The target was a DUF2513 domain-containing protein from Aliivibrio fischeri.

Target sequence: MKGVTVKREIELVRDILFSIEKTDDIKSINTYPLDIVNKHVDLLIEGGFVIKNNYGFDSVFLIDYRLTWNGHEFLDAIRQNEVWSTIKTEFKDASISTIFKVGKELVEGITKKKLEKYIGFES

Starting minibinder: MSPFARRLNKVRDEVYKEYIRKKEKQYAGLSGEEREKKIKEAKKKFAKKFKEFRKLYEKEYEERRRQ

Predicted complex (target, then binder):
């Protein structure tokens, strides 16, 4: 499953992170089979990006999600089109954890260059 | 603290260190009192510029999120 699942469905990872940020659920994601969506959520939980909450309550089961600190940081990084484009073209076979690390480094580098330019500092 | 704020603070600290180190080299030939004054002015300028940058960066980020 290594590489093929991550490669084919990296856009699903992004969609899951967005959906959880906005609505605390994955109900809006209907472009993939539910079992595939759930597999990717499990990978994101294992990686430390998503927390799943199960509420058993008066015969009602409520499931919601939230992004962890790292989950928010991951989404913030890939929200930038330059970062996402680089990940899709140069890191398409990489694991979720590697993509997160790369995305964070790319955003930090871009932000650093912008700040340096703004203050008139040449590094 | 949000991941956004953490990133800005980390970047601020990294750039600040390099900026001040470069200013210390630039002013090395000055008297101690004059050099200290120039370094103090550089620190104030950086703080003002970073405050402005943060506001612009936050606005750009919020606009991107809403699209």

All structures and outcomes here were predicted by computation, and none was tested experimentally.

The first mutant changed the binder's methionine 1 to arginine and phenylalanine 53 to valine, and was expected to be a far weaker binder than its parent, the starting design. Met1 had only grazed the target's Trp69, whereas Phe53, on the binder's second helix, had nestled among target residues Thr111, Lys114, Leu115 and Tyr118. The mutant could not be placed reliably on the target. Losing the ring was the likelier cause, though the edits were not separated.

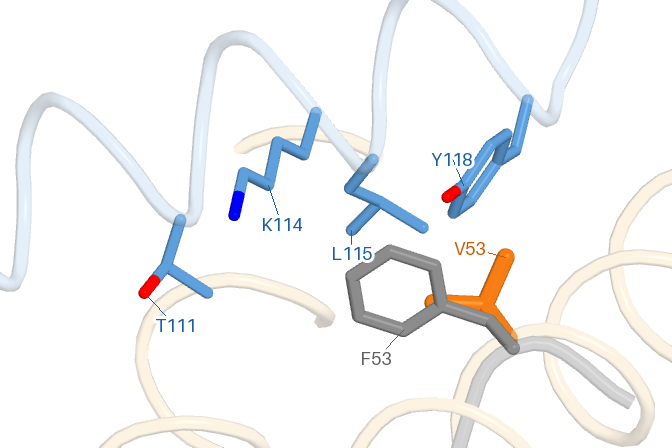
Phenylalanine 53 to valine beside Thr111, Lys114, Leu115 and Tyr118, with the old side chain gray, the new one orange and target residues blue. Dashes in these pictures mark polar contacts in a single prediction; only those that persist from model to model count as bonds in the text.

Changing arginine 12 to phenylalanine, in the first helix, gave a weaker predicted binder. Arg12 had brushed the target's Leu115, while the ring lay against Thr111. Nearby contacts shifted, and the binder's Lys10 lost its salt bridge to target Glu108, which may have outweighed the new packing.

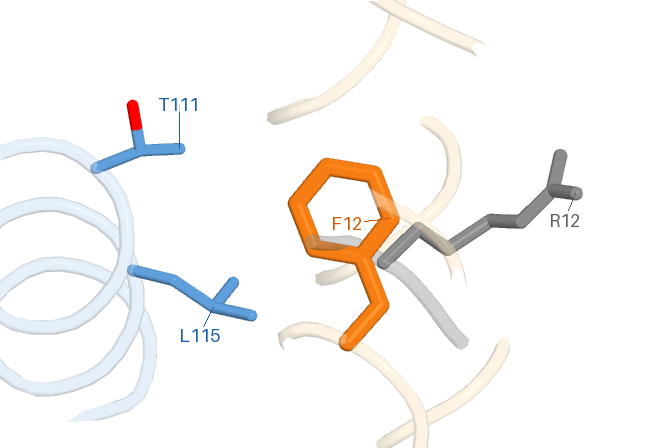
Arginine 12 to phenylalanine, with the target's Thr111 and Leu115.

With tyrosine 61 to aspartate, in the second helix, expected binding was about the same, and the parent was retained. A ring resting on the target's Asp76 became a like charge beside it, a surprisingly harmless exchange that suggested a tolerant position.

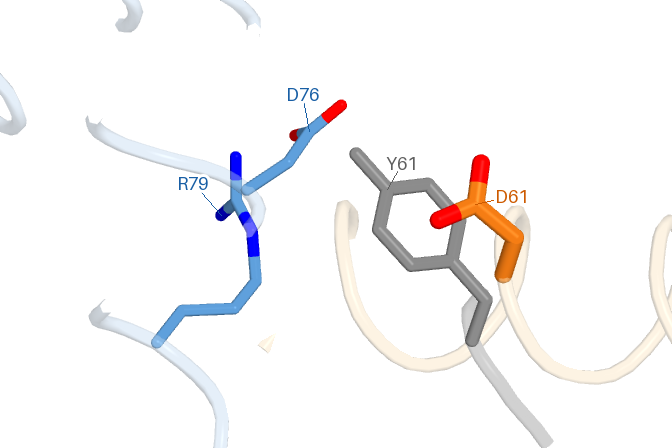
Tyrosine 61 to aspartate, with the target's Asp76 and Arg79.

Glutamine 26 to lysine, lysine 45 to tyrosine and arginine 64 to leucine together were expected to make a stronger binder, and this mutant became the parent. Position 26 had no lasting target contact either way. Tyr45 gained a hydrogen bond to the backbone of target Ile119, and Leu64 lay against the target's Arg79 as well as Gln80. Removing a positive charge near Arg79 plausibly helped, but no edit was tested alone.

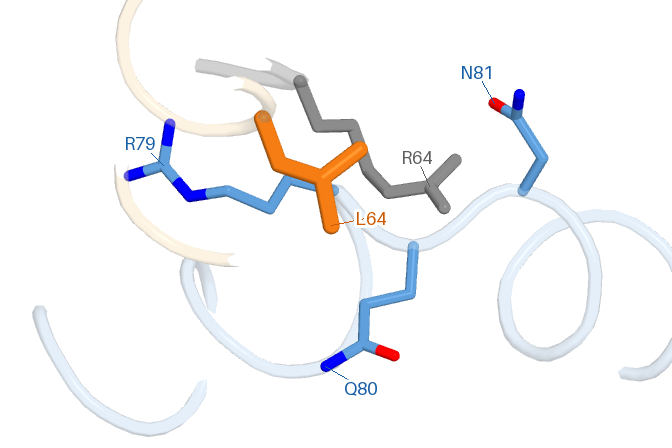
Arginine 64 to leucine, with the target's Arg79, Gln80 and Asn81.

A mutant combining proline 3 to glutamate with arginine 65 to glutamine was predicted to bind more weakly. Pro3, early in the first helix, had sat against the target's Trp69 and Glu73, while glutamate only skimmed Trp69 and Lys104. Late in the second helix, Gln65 gave up a salt bridge to target Glu21. Either loss could have been responsible.

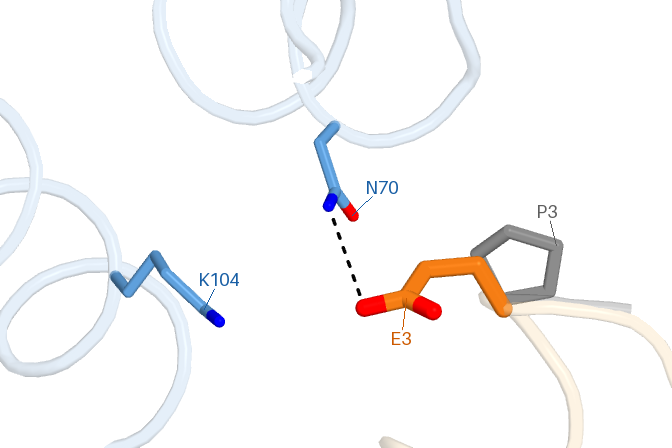
Proline 3 to glutamate, with the target's Asn70 and Lys104 and the old binder superimposed on the new pose.

Glutamate 52 to aspartate with glutamine 67 to proline also lowered expected binding. The shorter Asp52 still touched the target's Tyr118 but no longer hydrogen-bonded to it, presumably for lack of reach. At the binder's tail, Pro67 lost a backbone hydrogen bond to the target's Lys22.

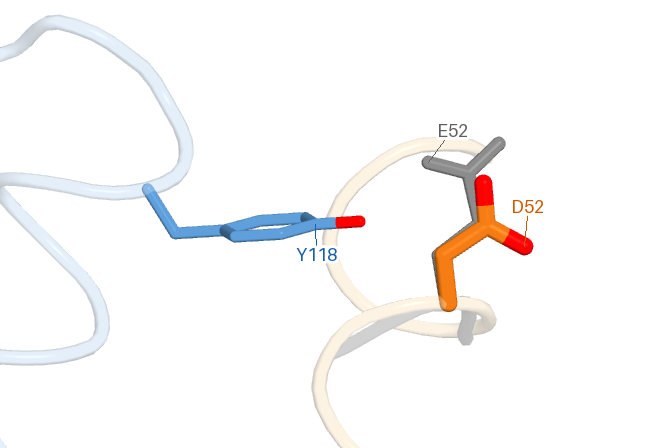
Glutamate 52 to aspartate, with the target's Tyr118.

Changing tyrosine 45 to alanine left predicted binding essentially unchanged, and the parent kept its tyrosine. The hydrogen bond to the backbone of target Ile119 disappeared, so that bond was probably not the main source of the earlier triple mutant's gain.

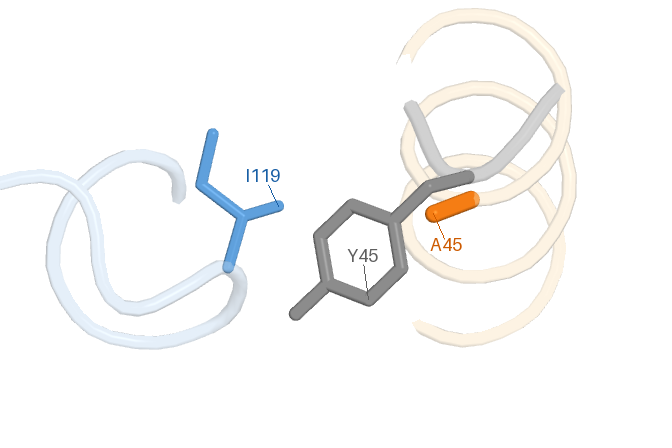
Tyrosine 45 to alanine, with the target's Ile119.

The mutant carrying glutamate 18 to leucine and glutamine 67 to tyrosine was expected to be a weaker binder. In the first helix, Leu18 stayed against the target's Phe121 but could not replace the carboxylate's salt bridge to Lys112 or its hydrogen bond to Ser123. Tyr67 made only glancing contacts and lost the tail's hydrogen bond, so the blame could not be assigned cleanly.

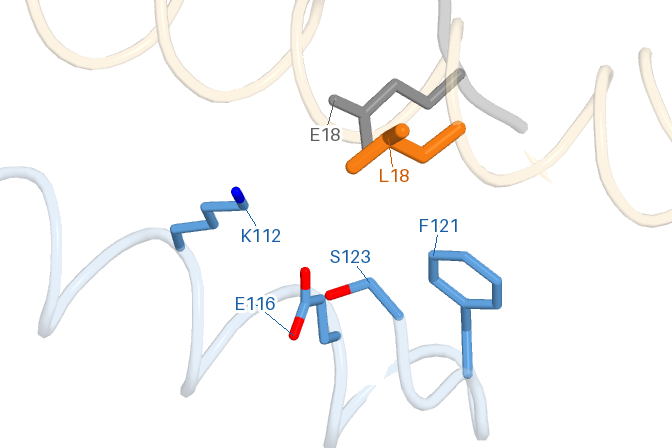
Glutamate 18 to leucine, with the target's Lys112, Glu116, Phe121 and Ser123.

Lysine 17 to alanine with leucine 56 to isoleucine yielded a stronger predicted binder, and both edits were carried forward. The contacts did not explain why: position 17 stayed off the target, and Ile56 met the target's Tyr118 as leucine had. Alanine may have steadied the first helix. The tail's hydrogen bond vanished here too, hinting that the binder's Glu52 and Glu18 had been the costlier losses earlier.

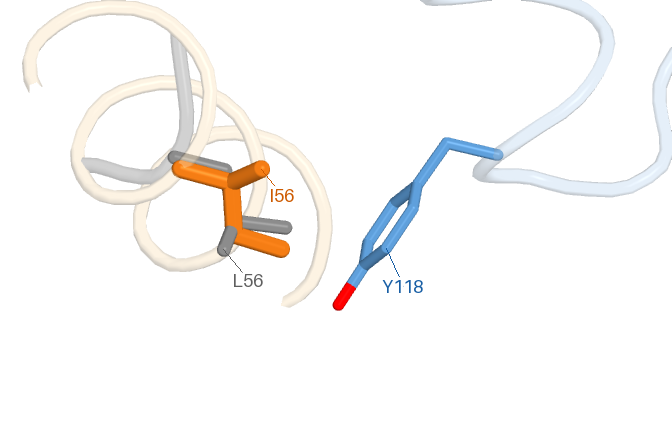
Leucine 56 to isoleucine, with the target's Tyr118.

Pairing phenylalanine 50 to lysine with isoleucine 56 to methionine was expected to make a much weaker binder. Met56 still reached the target's Tyr118, but Lys50 abandoned the ring's contact with target Leu115. Putting a charge in place of that hydrophobic contact was probably the larger problem.

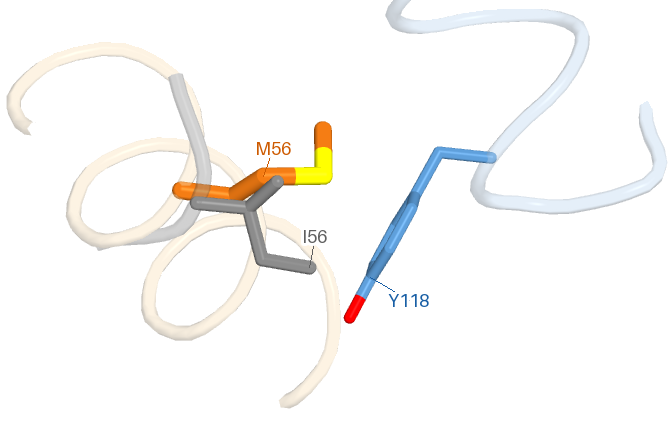
Isoleucine 56 to methionine, with the target's Tyr118.

When tyrosine 45 to phenylalanine was combined with tyrosine 61 to phenylalanine, predicted binding weakened. The missing hydroxyls took with them hydrogen bonds to the target's Ile119 backbone and Asp76, respectively. Yet each tyrosine had been replaced without evident cost in earlier parents, so these bonds were at best a partial explanation.

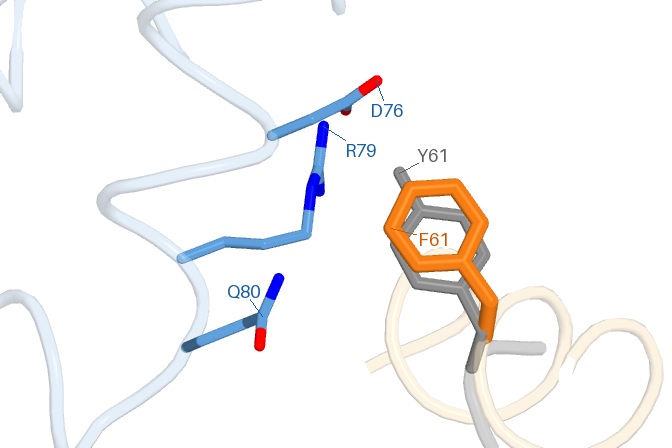
Tyrosine 61 to phenylalanine, with the target's Asp76, Arg79 and Gln80.

The single edit tyrosine 57 to methionine was expected to give a stronger binder, which became the parent. Tyr57 had hydrogen-bonded to the target's Thr111. Met57 instead lay along target Lys114, and the binder's Phe53 regained a contact with Thr111 that the parent had lost. The flexible side chain may have let the neighbouring ring settle better.

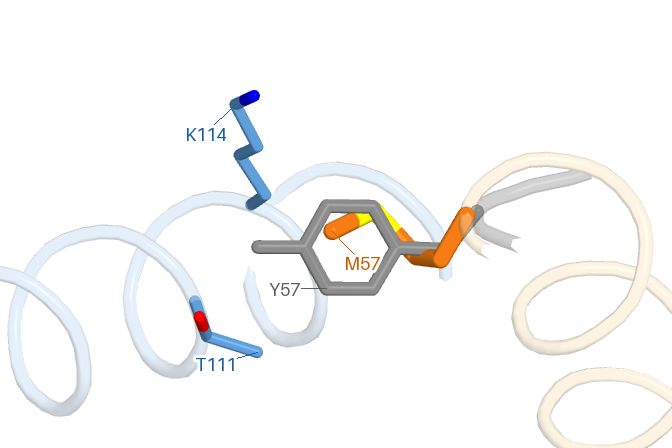
Tyrosine 57 to methionine, with the target's Thr111 and Lys114.

Valine 11 to threonine with phenylalanine 53 to leucine produced a far weaker predicted binder. The more polar Thr11 lost touch with the target's Leu115, and Leu53 no longer reached Thr111 or Lys114. The binder's Arg7 also lost its bonds to target Asp76 and Thr111. Shrinking Phe53 had again accompanied a large drop, though again with a second edit present.

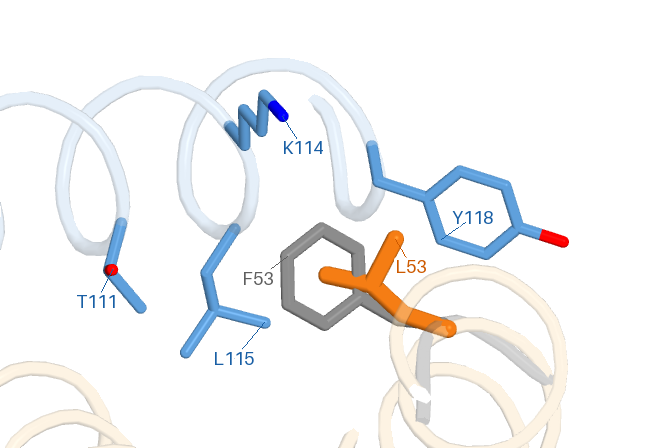
Phenylalanine 53 to leucine, with the target's Thr111, Lys114, Leu115 and Tyr118.

For leucine 8 to methionine, tyrosine 19 to arginine and glutamate 52 to histidine together, the expectation was a weaker binder. Met8 settled against the target's Thr111, while Arg19 traded contact with Phe121 for a hydrogen bond to the target backbone at Gly120. His52, like aspartate before it, failed to hydrogen-bond to target Tyr118, and the binder's Arg7 lost the same two polar links. The new contacts apparently did not repay these losses.

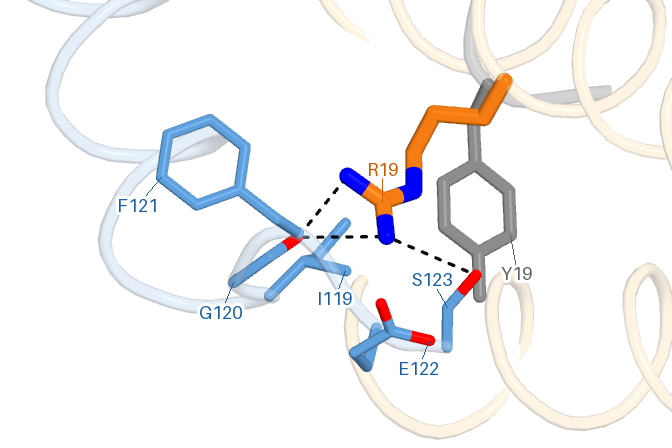
Tyrosine 19 to arginine, with the target's Ile119, Gly120 and Phe121.

The mutant with arginine 7 to tyrosine, lysine 22 to isoleucine and glutamate 60 to aspartate was expected to bind far more weakly. Tyr7 made hydrogen bonds of its own but forfeited the salt bridge to target Asp76. Ile22 lost the hydrogen bond to the target's Glu122 backbone, and the shorter Asp60 no longer paired with target Lys114. These losses by charged side chains may have added up.

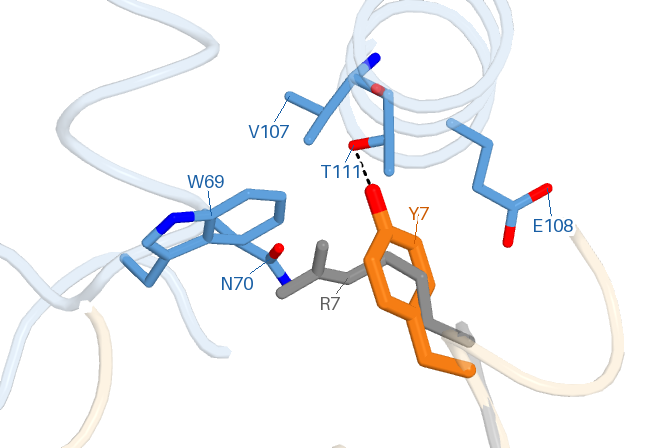
Arginine 7 to tyrosine, with the target's Trp69, Val107, Glu108 and Thr111 and the old binder superimposed on the new pose.

Arginine 6 to asparagine with tyrosine 61 to glutamate strengthened predicted binding, and this mutant became the parent. Asn6 rested on the target's Trp69 as arginine had. Where Tyr61 had by now only grazed the target, Glu61 formed a salt bridge to its Arg79, despite the nearby like charge of Asp76. Aspartate had made no such bridge, so glutamate's extra reach may have mattered, although the edit at position 6 could also have contributed.

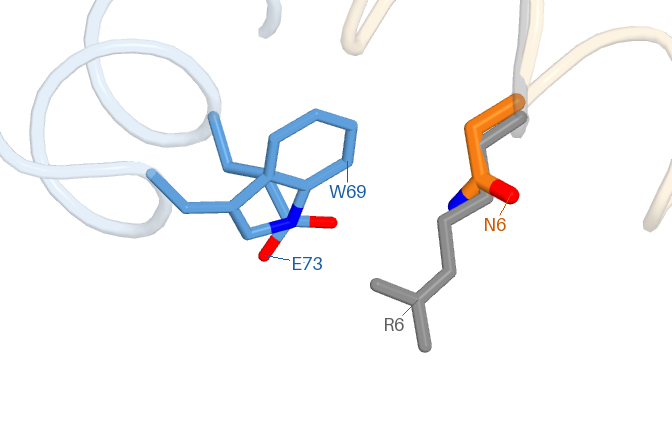
Arginine 6 to asparagine, with the target's Trp69 and Glu73.

Changing asparagine 6 to leucine was expected to give about as strong a binder, so the parent stood. Leucine also lay against the target's Trp69, a contact seemingly indifferent to polarity.

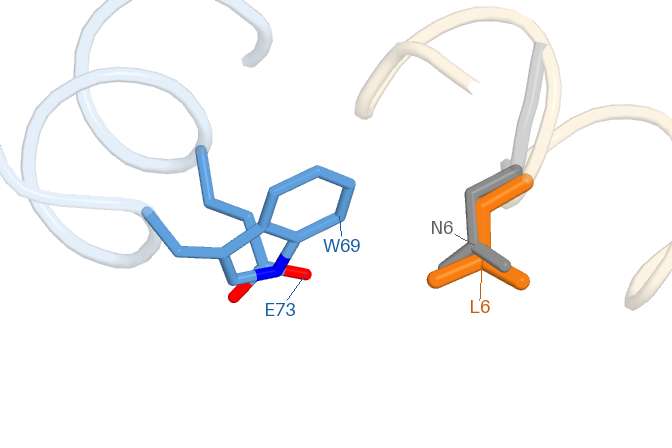
Asparagine 6 to leucine, with the target's Trp69 and Glu73.

The best design overall thus carried Asn6, Ala17, Lys26, Tyr45, Ile56, Met57, Glu61 and Leu64. Its interface was modelled with confidence, and it was expected to be a far stronger binder than the start.

Final sequence: MSPFANRLNKVRDEVYAEYIRKKEKKYAGLSGEEREKKIKEAKKYFAKKFKEFRKIMEKEEEELRRQ

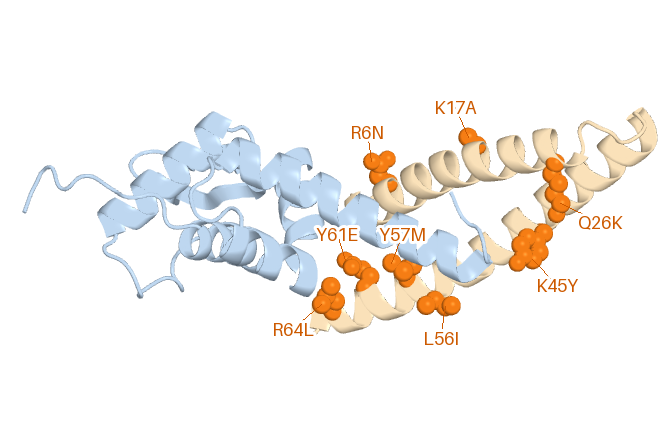
The final complex, with the target pale blue, the binder pale orange and side chains that differ from the start as orange spheres.

The predictions favored a hydrophobic binder face against the target helix running through Thr111, Leu115 and Tyr118: phenylalanines at 50 and 53, valine at 11, isoleucine at 56 and methionine at 57. Around it they favored charged side chains long enough to reach their target partners: Arg7 to Asp76, Lys10 to Glu108, Glu18 to Lys112, Lys22 to the Glu122 backbone, Glu52 to Tyr118, Glu60 to Lys114, Glu61 to Arg79 and Arg65 to Glu21. The binder's Pro3 and Leu64 supplied nonpolar contacts at the edge, while positions 6 and 45 tolerated some variety. Most of these preferences were inferred from combined edits, but the changes to avoid appeared to be shrinking the central hydrophobic residues, making them polar, and shortening or neutralizing the charged side chains paired with the target.